# Shaping a minibinder against ArlR

Target, the response regulator ArlR from Actinomycetes: MSRILIVEDEERIAAFVEKGLRANNFTTTVAGDGRTAVDYACTGGFDLIVLDIGLPDRDGFSVLREIREAQVTSPVIVLTARDSVRDTVAGLEGGADDWMTKPFRFEELLARVRLRLRTAARVPEVTVLRSGDLTLDLRTRRARAAERTVDLTAREFVLLELFLRHPDQVLSREQILSHVWGYDFDPGSNIVDVYVRALRKKLGAERLETVRGMGYRMR

Starting binder: SYEELFEKLKKDPAAAKAFMKRVLKVIDDDDGFDDDDDFDFDLANYVLFFLYLYRRLKRFLRRRR

Co-folded model of the target and the binder:
């Protein structure tokens, strides 16, 4: 199932769009403001982003720019006000893949989502992630640390993939929690620390660095 | 049209607030957003129209304080 990030501050609109996409065989996550949207987009591995430019906390084009500066290549469909020729130009220059005016017809959103997912899927598939002598085969879900094969649980696999896709990047506990367990998981949980400890045990303690007060990093 | 309705309601804050109350009542009481296999696009488009108008009016009225 393709994973869609919906950036929308109005809870009723977000819930309705989410319901419609879920009924059409997508999984969805909602970011209610620009700060959360950047955080989720940069860590969540979403296949497509639906971005309402009219966010309450920041300029939606600045959100798009920050996402692209973080090297997130996921297709972005921007939802804009009807008479925004300048916004259309700014969005294209900012890295948007498509545009729709609000209010929109849901069948049009669905068609554009499917089109952009199909186009993105033609990009060559990365099948192995690596950091030094550590490898993760995405097809078999097997890790190799030096010459040793390492068996991973499903959660350990997702966590390792997240780190390997963000080399040298400090990921906060909140970022890891939302990506691996979902945003509705208890933010006070220590589950991230438990799984980082498990990965360290399986892969070698030196591969995952604790950055005190900030989170975790893999080189 | 959506723009015509927004401009009309923008000129009459009491009517805009009454409209917004009615939208919330209909959406909260609504049994037409069921989970069946055939997602009803006509109903969805109707709902999206009013929800976007609601949000726009809410934001307009907030700025007038």
């Amino acid at each position: 199932m393709s994973r869609i990030l919906i950036v929308e501050d109005e809870e009723r609109i977000a819930a309705f769009v989410e319901k419609g996409l879920r009924a059409n065989n997508f999984t969805t996550t909602v970011a209610g403001d620009g700060r959360t949207a950047v955080d989720y987009a940069c860590t969540g591995g979403f296949d497509l982003i639906v971005l309402d430019i009219g966010l309450p906390d920041r300029d939606g084009f600045s959100v798009l720019r920050e996402i692209r500066e973080a090297q997130v290549t996921s297709p972005v469909i921007v939802l804009t006000a009807r008479d925004s020729v300048r916004d259309t130009v700014a969005g294209l220059e900012g890295g948007a893949d498509d545009w729709m005016t609000k209010p929109f017809r849901f069948e049009e959103l669905l068609a554009r989502v499917r089109l952009r997912l199909r186009t993105a899927a033609r990009v060559p598939e990365v099948t192995v992630l690596r950091s030094g002598d550590l490898t993760l085969d995405l097809r078999t879900r097997r890790a190799r640390a030096a010459e040793r094969t390492v068996d991973l649980t499903a959660r350990e696999f997702v966590l390792l993939e997240l780190f390997l896709r963000h080399p040298d990047q400090v990921l906060s506990r909140e970022q890891i929690l939302s990506h691996v367990w979902g945003y509705d998981f208890d933010p006070g949980s220590n589950i991230v620390d438990v799984y980082v400890r498990a990965l360290r045990k399986k892969l070698g303690a030196e591969r995952l660095e604790t950055v005190r007060g900030m989170g975790y990093r893999m080189r | 049209s959506y723009e015509e309705l927004f401009e009309k309601l923008k000129k009459d804050p009491a009517a805009a607030k009454a409209f917004m109350k009615r939208v919330l009542k209909v959406i909260d009481d609504d049994d037409g957003f069921d989970d069946d296999d055939d997602f009803d696009f006509d109903l969805a488009n109707y709902v999206l129209f009013f929800l976007y108008l609601y949000r726009r009016l809410k934001r307009f009225l907030r700025r007038r304080r």

The target site has a hydrophobic patch (I13, F16, P103, F104, F106) beside an acidic cluster (E8, D9, E10, D52). The binder's third helix spans both, while its second helix and the following loop lie near target R12, F16 and K19.

All structures and effects on binding here are a prediction model's judgments, not measurements. Each trial mutates the best binder so far, the incumbent, and is compared with it.

## Trial 1

What do F41Y and A44L, both in the third helix, do?

Result: They are predicted to stabilize the complex, and the variant becomes the incumbent. Y41 keeps its ring against target F106 and, with its new hydroxyl, hydrogen-bonds to target N24. Alanine at 44 touched only target F16, whereas leucine also reaches F106. Either gain could be responsible.

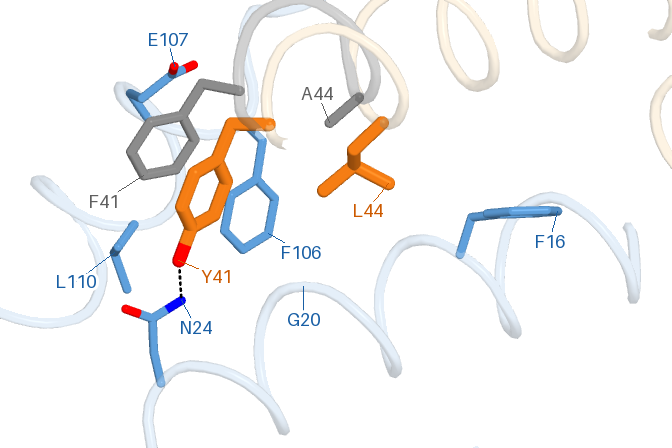
F41Y and A44L near target F16, N24 and F106, with old side chains gray, new ones orange and target residues blue. Throughout, dashed lines are the polar contacts of just the one model drawn; only those that persist from model to model count as bonds in the text.

## Trial 2

How does loop mutation D30N fare with F49Y and Y52F in the third helix?

Result: The variant is predicted to bind worse and is dropped. F52 retains the tyrosine's contacts with target I13 and K102 through F104, Y49 settles closer to target P103, and position 30 still has no steady partner. Binder D28 loses its salt bridge to target R12, a possible cause.

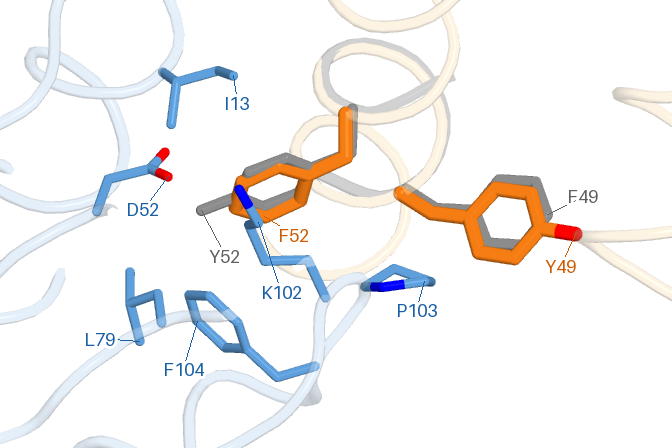
Y52F and F49Y beside target I13, K102, P103 and F104.

## Trial 3

What happens with E3L, F39G and L44A, in the first helix, loop and third helix respectively?

Result: Affinity is expected to fall, so the incumbent stays. Glycine gives up F39's contacts with target K19, G20 and A23, A44 no longer reaches target F106, and L3 only grazes target R82. Binder D31 gains a salt bridge to target K19, but D28 loses its own. Reduced hydrophobic coverage probably contributes.

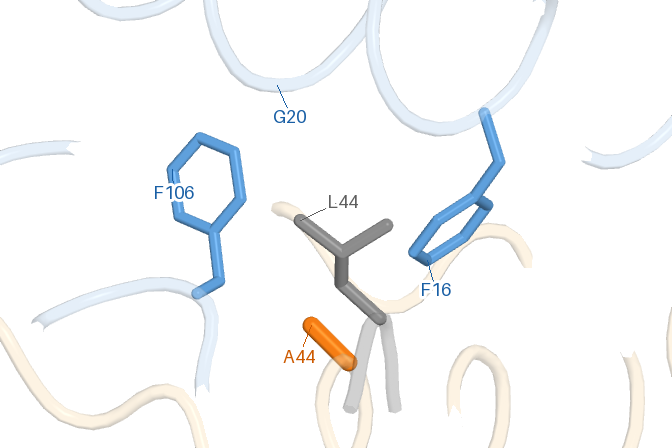
L44A near target F16, G20 and F106.

## Trial 4

What about I27A in the second helix, D40N in the loop and V47I in the third helix?

Result: This combination is predicted to improve binding and is carried forward. Positions 27 and 47 both still touch target F16, one with a smaller side chain and one with a larger, and binder L48 gains contact there too. The fit around that ring may be better. Position 40 has no lasting contact either way.

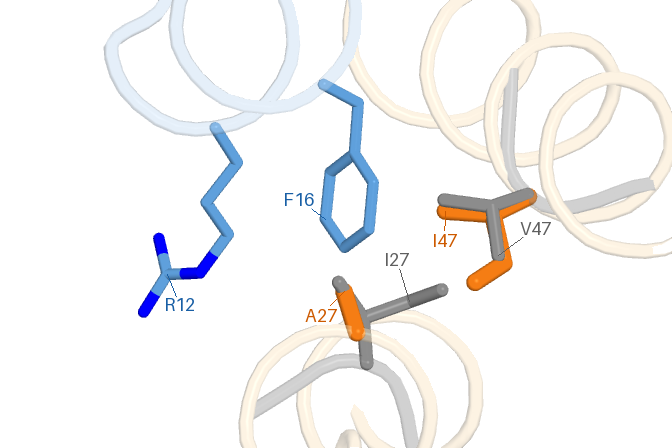
I27A and V47I beside target R12 and F16.

## Trial 5

How does the binder respond to F33L in the loop with L51D and Y52F in the third helix?

Result: By the model, it is far less likely to bind, and the mutations are discarded. No reliable placement emerges, so new contacts cannot be read. In the incumbent, L51 lies against target R12, I13 and F16, where burying a charged aspartate would plausibly be costly. Shrinking F33, which touches target F16 and K19, may also matter.

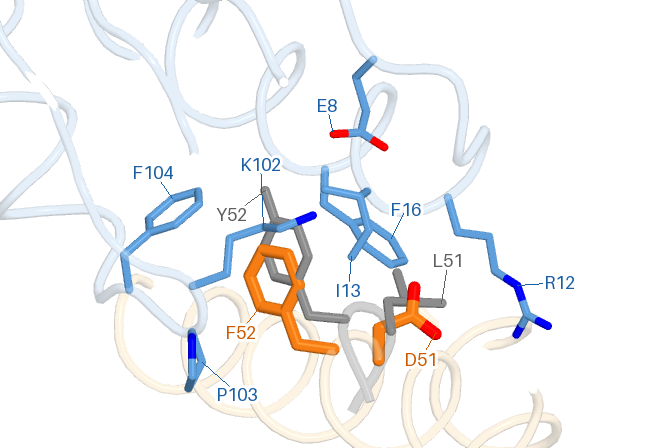
Y52F and L51D with target R12, I13, F16 and F104.

## Trial 6

What follows from A27Y in the second helix plus D30A and F39W in the loop?

Result: These mutations are predicted to impair binding and are not kept. W39 touches the same target residues as phenylalanine, and A30 only brushes target F16. Y27 extends beyond F16 to target R12, while binder D28 loses its salt bridge and F33 its contacts. The larger rings may displace their neighbours.

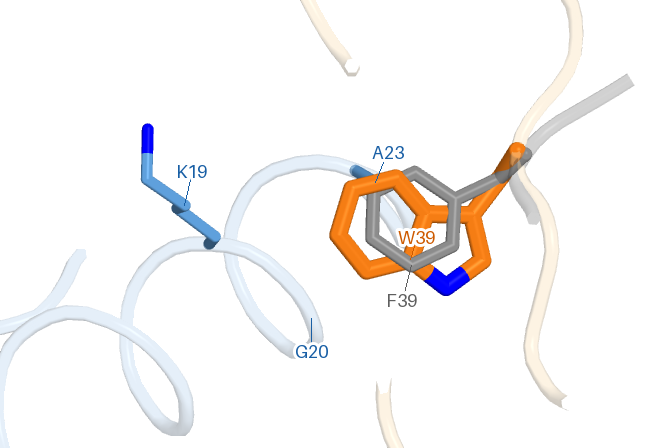
F39W against target K19, G20 and A23.

## Trial 7

What is the effect of L9Y, L24E and R55K, one in each successive helix?

Result: They are expected to enhance affinity, giving a new incumbent. Lysine at 55 preserves arginine's salt bridges to target E8, D9 and D52. E24 touches target R12 as leucine did, and its negative charge may suit that neighbour, although no salt bridge appears. Y9 has no steady target contact. These largely unchanged contacts do not explain the gain.

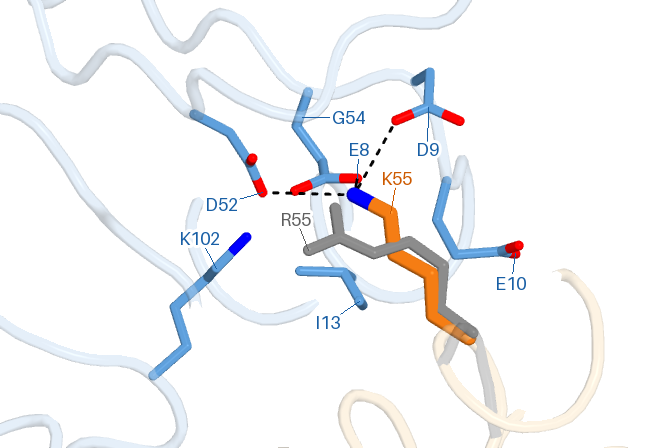
R55K among target E8, D9, E10, D52 and K102.

## Trial 8

How do D42E, K55N and K58Q, all in the third helix, affect the complex?

Result: They are predicted to destabilize it, and the incumbent stands. Neutral N55 forfeits the salt bridges to target E8, D9 and D52, and Q58 loses the one to target E10. Position 42 was hardly engaged, so the lost charge pairing is the likeliest explanation.

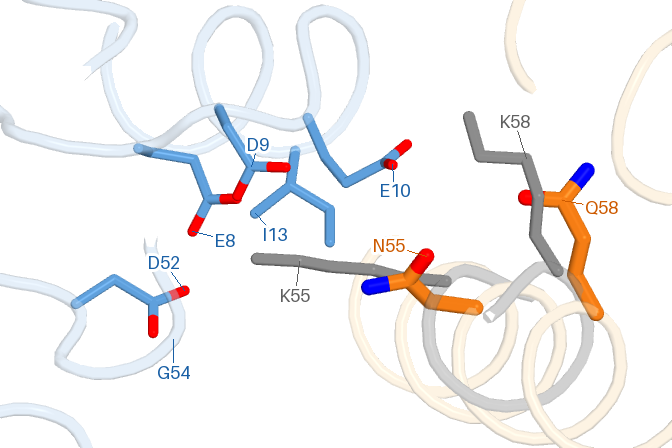
K55N and K58Q facing target E8, D9, E10 and D52.

## Trial 9

What comes of D30N and D31A in the loop, with F49Y in the third helix?

Result: Predicted binding is about the same, and the incumbent is retained. N30 now touches target F16, A31 grazes F16 and K19, and Y49 meets target P103 as phenylalanine did. These positions seem tolerant. Trial 2 also carried D30N and F49Y, which casts suspicion on its Y52F without isolating it.

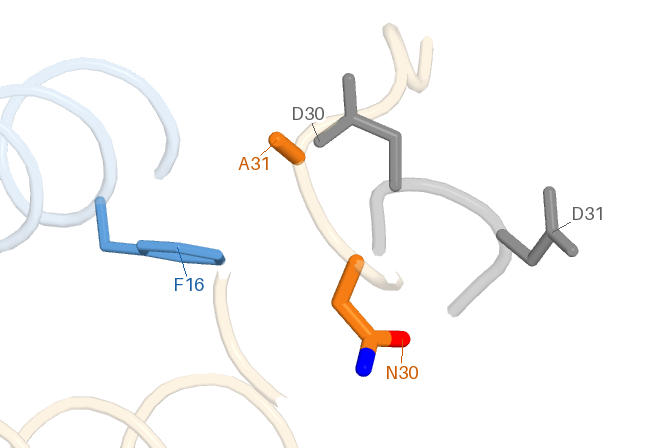
D30N and D31A near target F16, with the old binder laid onto the new pose.

## Trial 10

How does E24T in the second helix fare with N45Y and Y52I in the third?

Result: The model finds this variant much less likely to bind, and it is set aside. It has no dependable pose. In the incumbent, N45 hydrogen-bonds to target E107 and the F106 backbone, while Y52 covers target I13 and K102 through F104. A bulky tyrosine may not reproduce those bonds, nor isoleucine that broad surface. E24's contact with target R12 is also at stake.

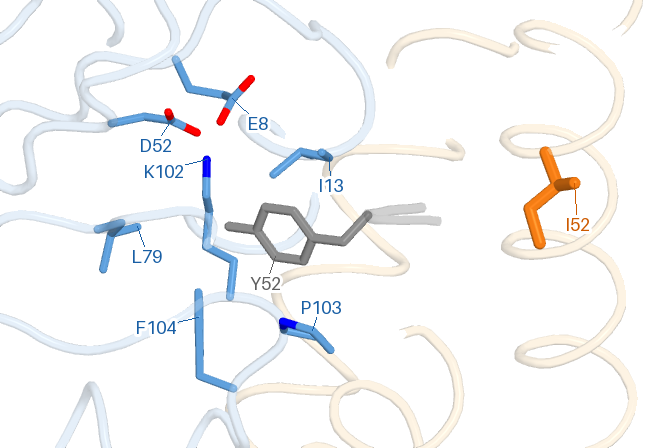
Y52I near target I13, K102, P103 and F104, with the variant laid onto the earlier design's pose.

## Trial 11

What do the third-helix mutations L44V, L51M and R59Y do?

Result: Affinity is expected to drop sharply, so none is kept. V44 and M51 both lose target F16, as does binder L48, although methionine gains target E10. Y59 loses arginine's salt bridge to target D9 and hydrogen bond to the target G54 backbone. Both the hydrophobic and charged contacts suffer, and either could account for the drop.

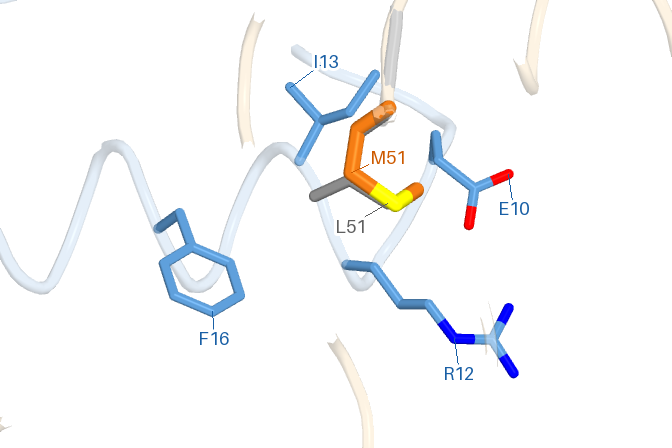
L51M beside target E10, R12, I13 and F16.

## Trial 12

What happens with F39L in the loop and K58H in the third helix?

Result: The pair is predicted to impair binding, leaving the incumbent in place. L39 still touches target G20 and A23 but misses K19. Histidine, shorter than lysine and mostly neutral, loses the salt bridge to target E10. Both losses may contribute.

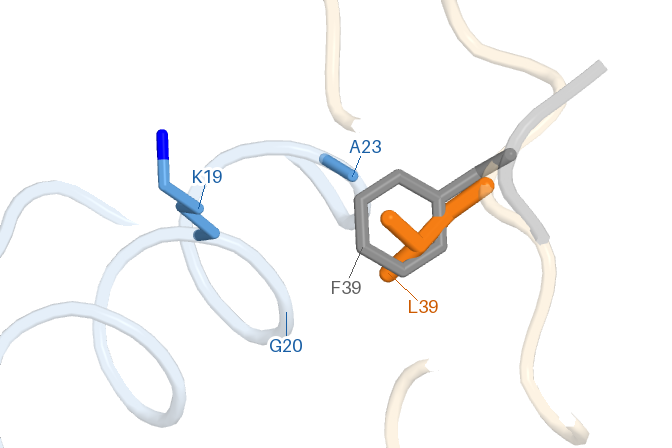
F39L near target K19, G20 and A23.

## Trial 13

How does loop mutation F39R combine with L51T in the third helix?

Result: The variant is predicted to bind far worse and is dropped. R39 abandons the phenylalanine's patch and sits near target R114, where like charges may repel. Smaller, polar T51 keeps target I13 but loses R12 and F16, probably weakening the hydrophobic core of the interface.

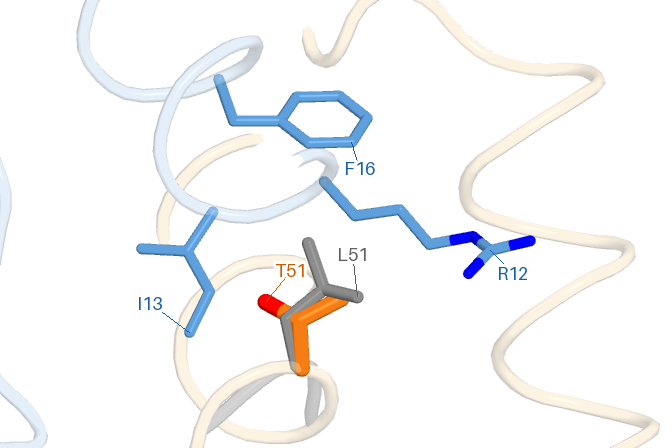
L51T beside target R12, I13 and F16.

## Trial 14

What is the effect of L44F, K55N and R59K along the third helix?

Result: They are predicted to destabilize the complex greatly and are discarded. N55 again lacks the salt bridges, whereas K59 preserves arginine's contacts. F44 adds target G20, but binder A27 loses target F16 and F39 loses target K19. Crowding by the new ring may compound the loss of charge.

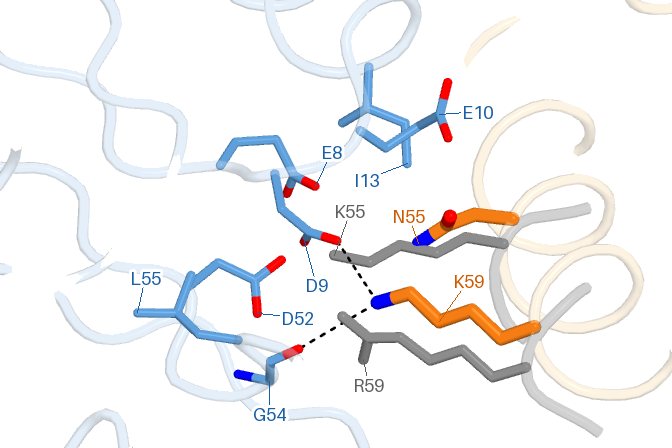
K55N and R59K near target E8, D9, D52 and G54.

## Trial 15

What about A27Y in the second helix with L51N in the third?

Result: A large reduction in affinity is expected, and the incumbent stays. Y27 swaps target F16 for R12. N51 keeps target R12 and I13 but loses F16, as does binder L48. Poorer packing around F16 is a plausible cause, though neither mutation is tested alone.

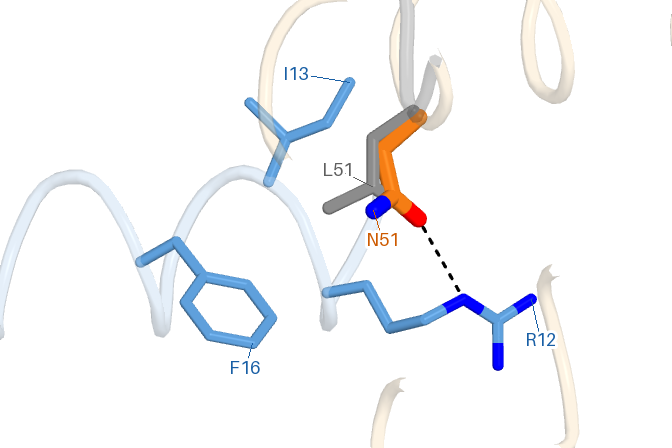
L51N beside target R12, I13 and F16.

## The final design and what ArlR wants

The best design comes from trial 7 and is predicted to bind far better than the start, with a confidently modelled interface. It carries L9Y, L24E, I27A, D40N, F41Y, A44L, V47I and R55K.

Final binder: SYEELFEKYKKDPAAAKAFMKRVEKVADDDDGFDDDDDFNYDLLNYILFFLYLYKRLKRFLRRRR

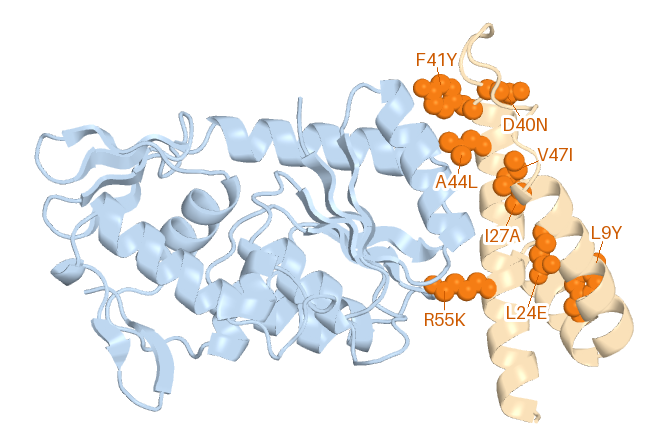
The final complex, with the target pale blue, the binder pale orange and side chains that differ from the start as orange spheres.

Because mutations always came in groups, preferences at single positions are inferences. The predictions favor surrounding target F16 with aliphatic side chains: binder L44, I47, L48 and L51, with a small A27 alongside. They also favor keeping binder F39 against target K19, G20 and A23, and Y52 over target I13 and K102 through F104.

Around this core, the favored designs have binder Y41 and N45 hydrogen-bonding to target N24 and E107, and D28 pairing with target R12. The target's acidic cluster appears to want long, positive side chains at binder positions 55, 58 and 59.

The predictions argue against neutralizing those charges, replacing L44 or F39, enlarging A27 to tyrosine, or changing N45 and Y52 together. Most consistently, they disfavor replacing binder L51: every variant that does so is predicted to bind far worse.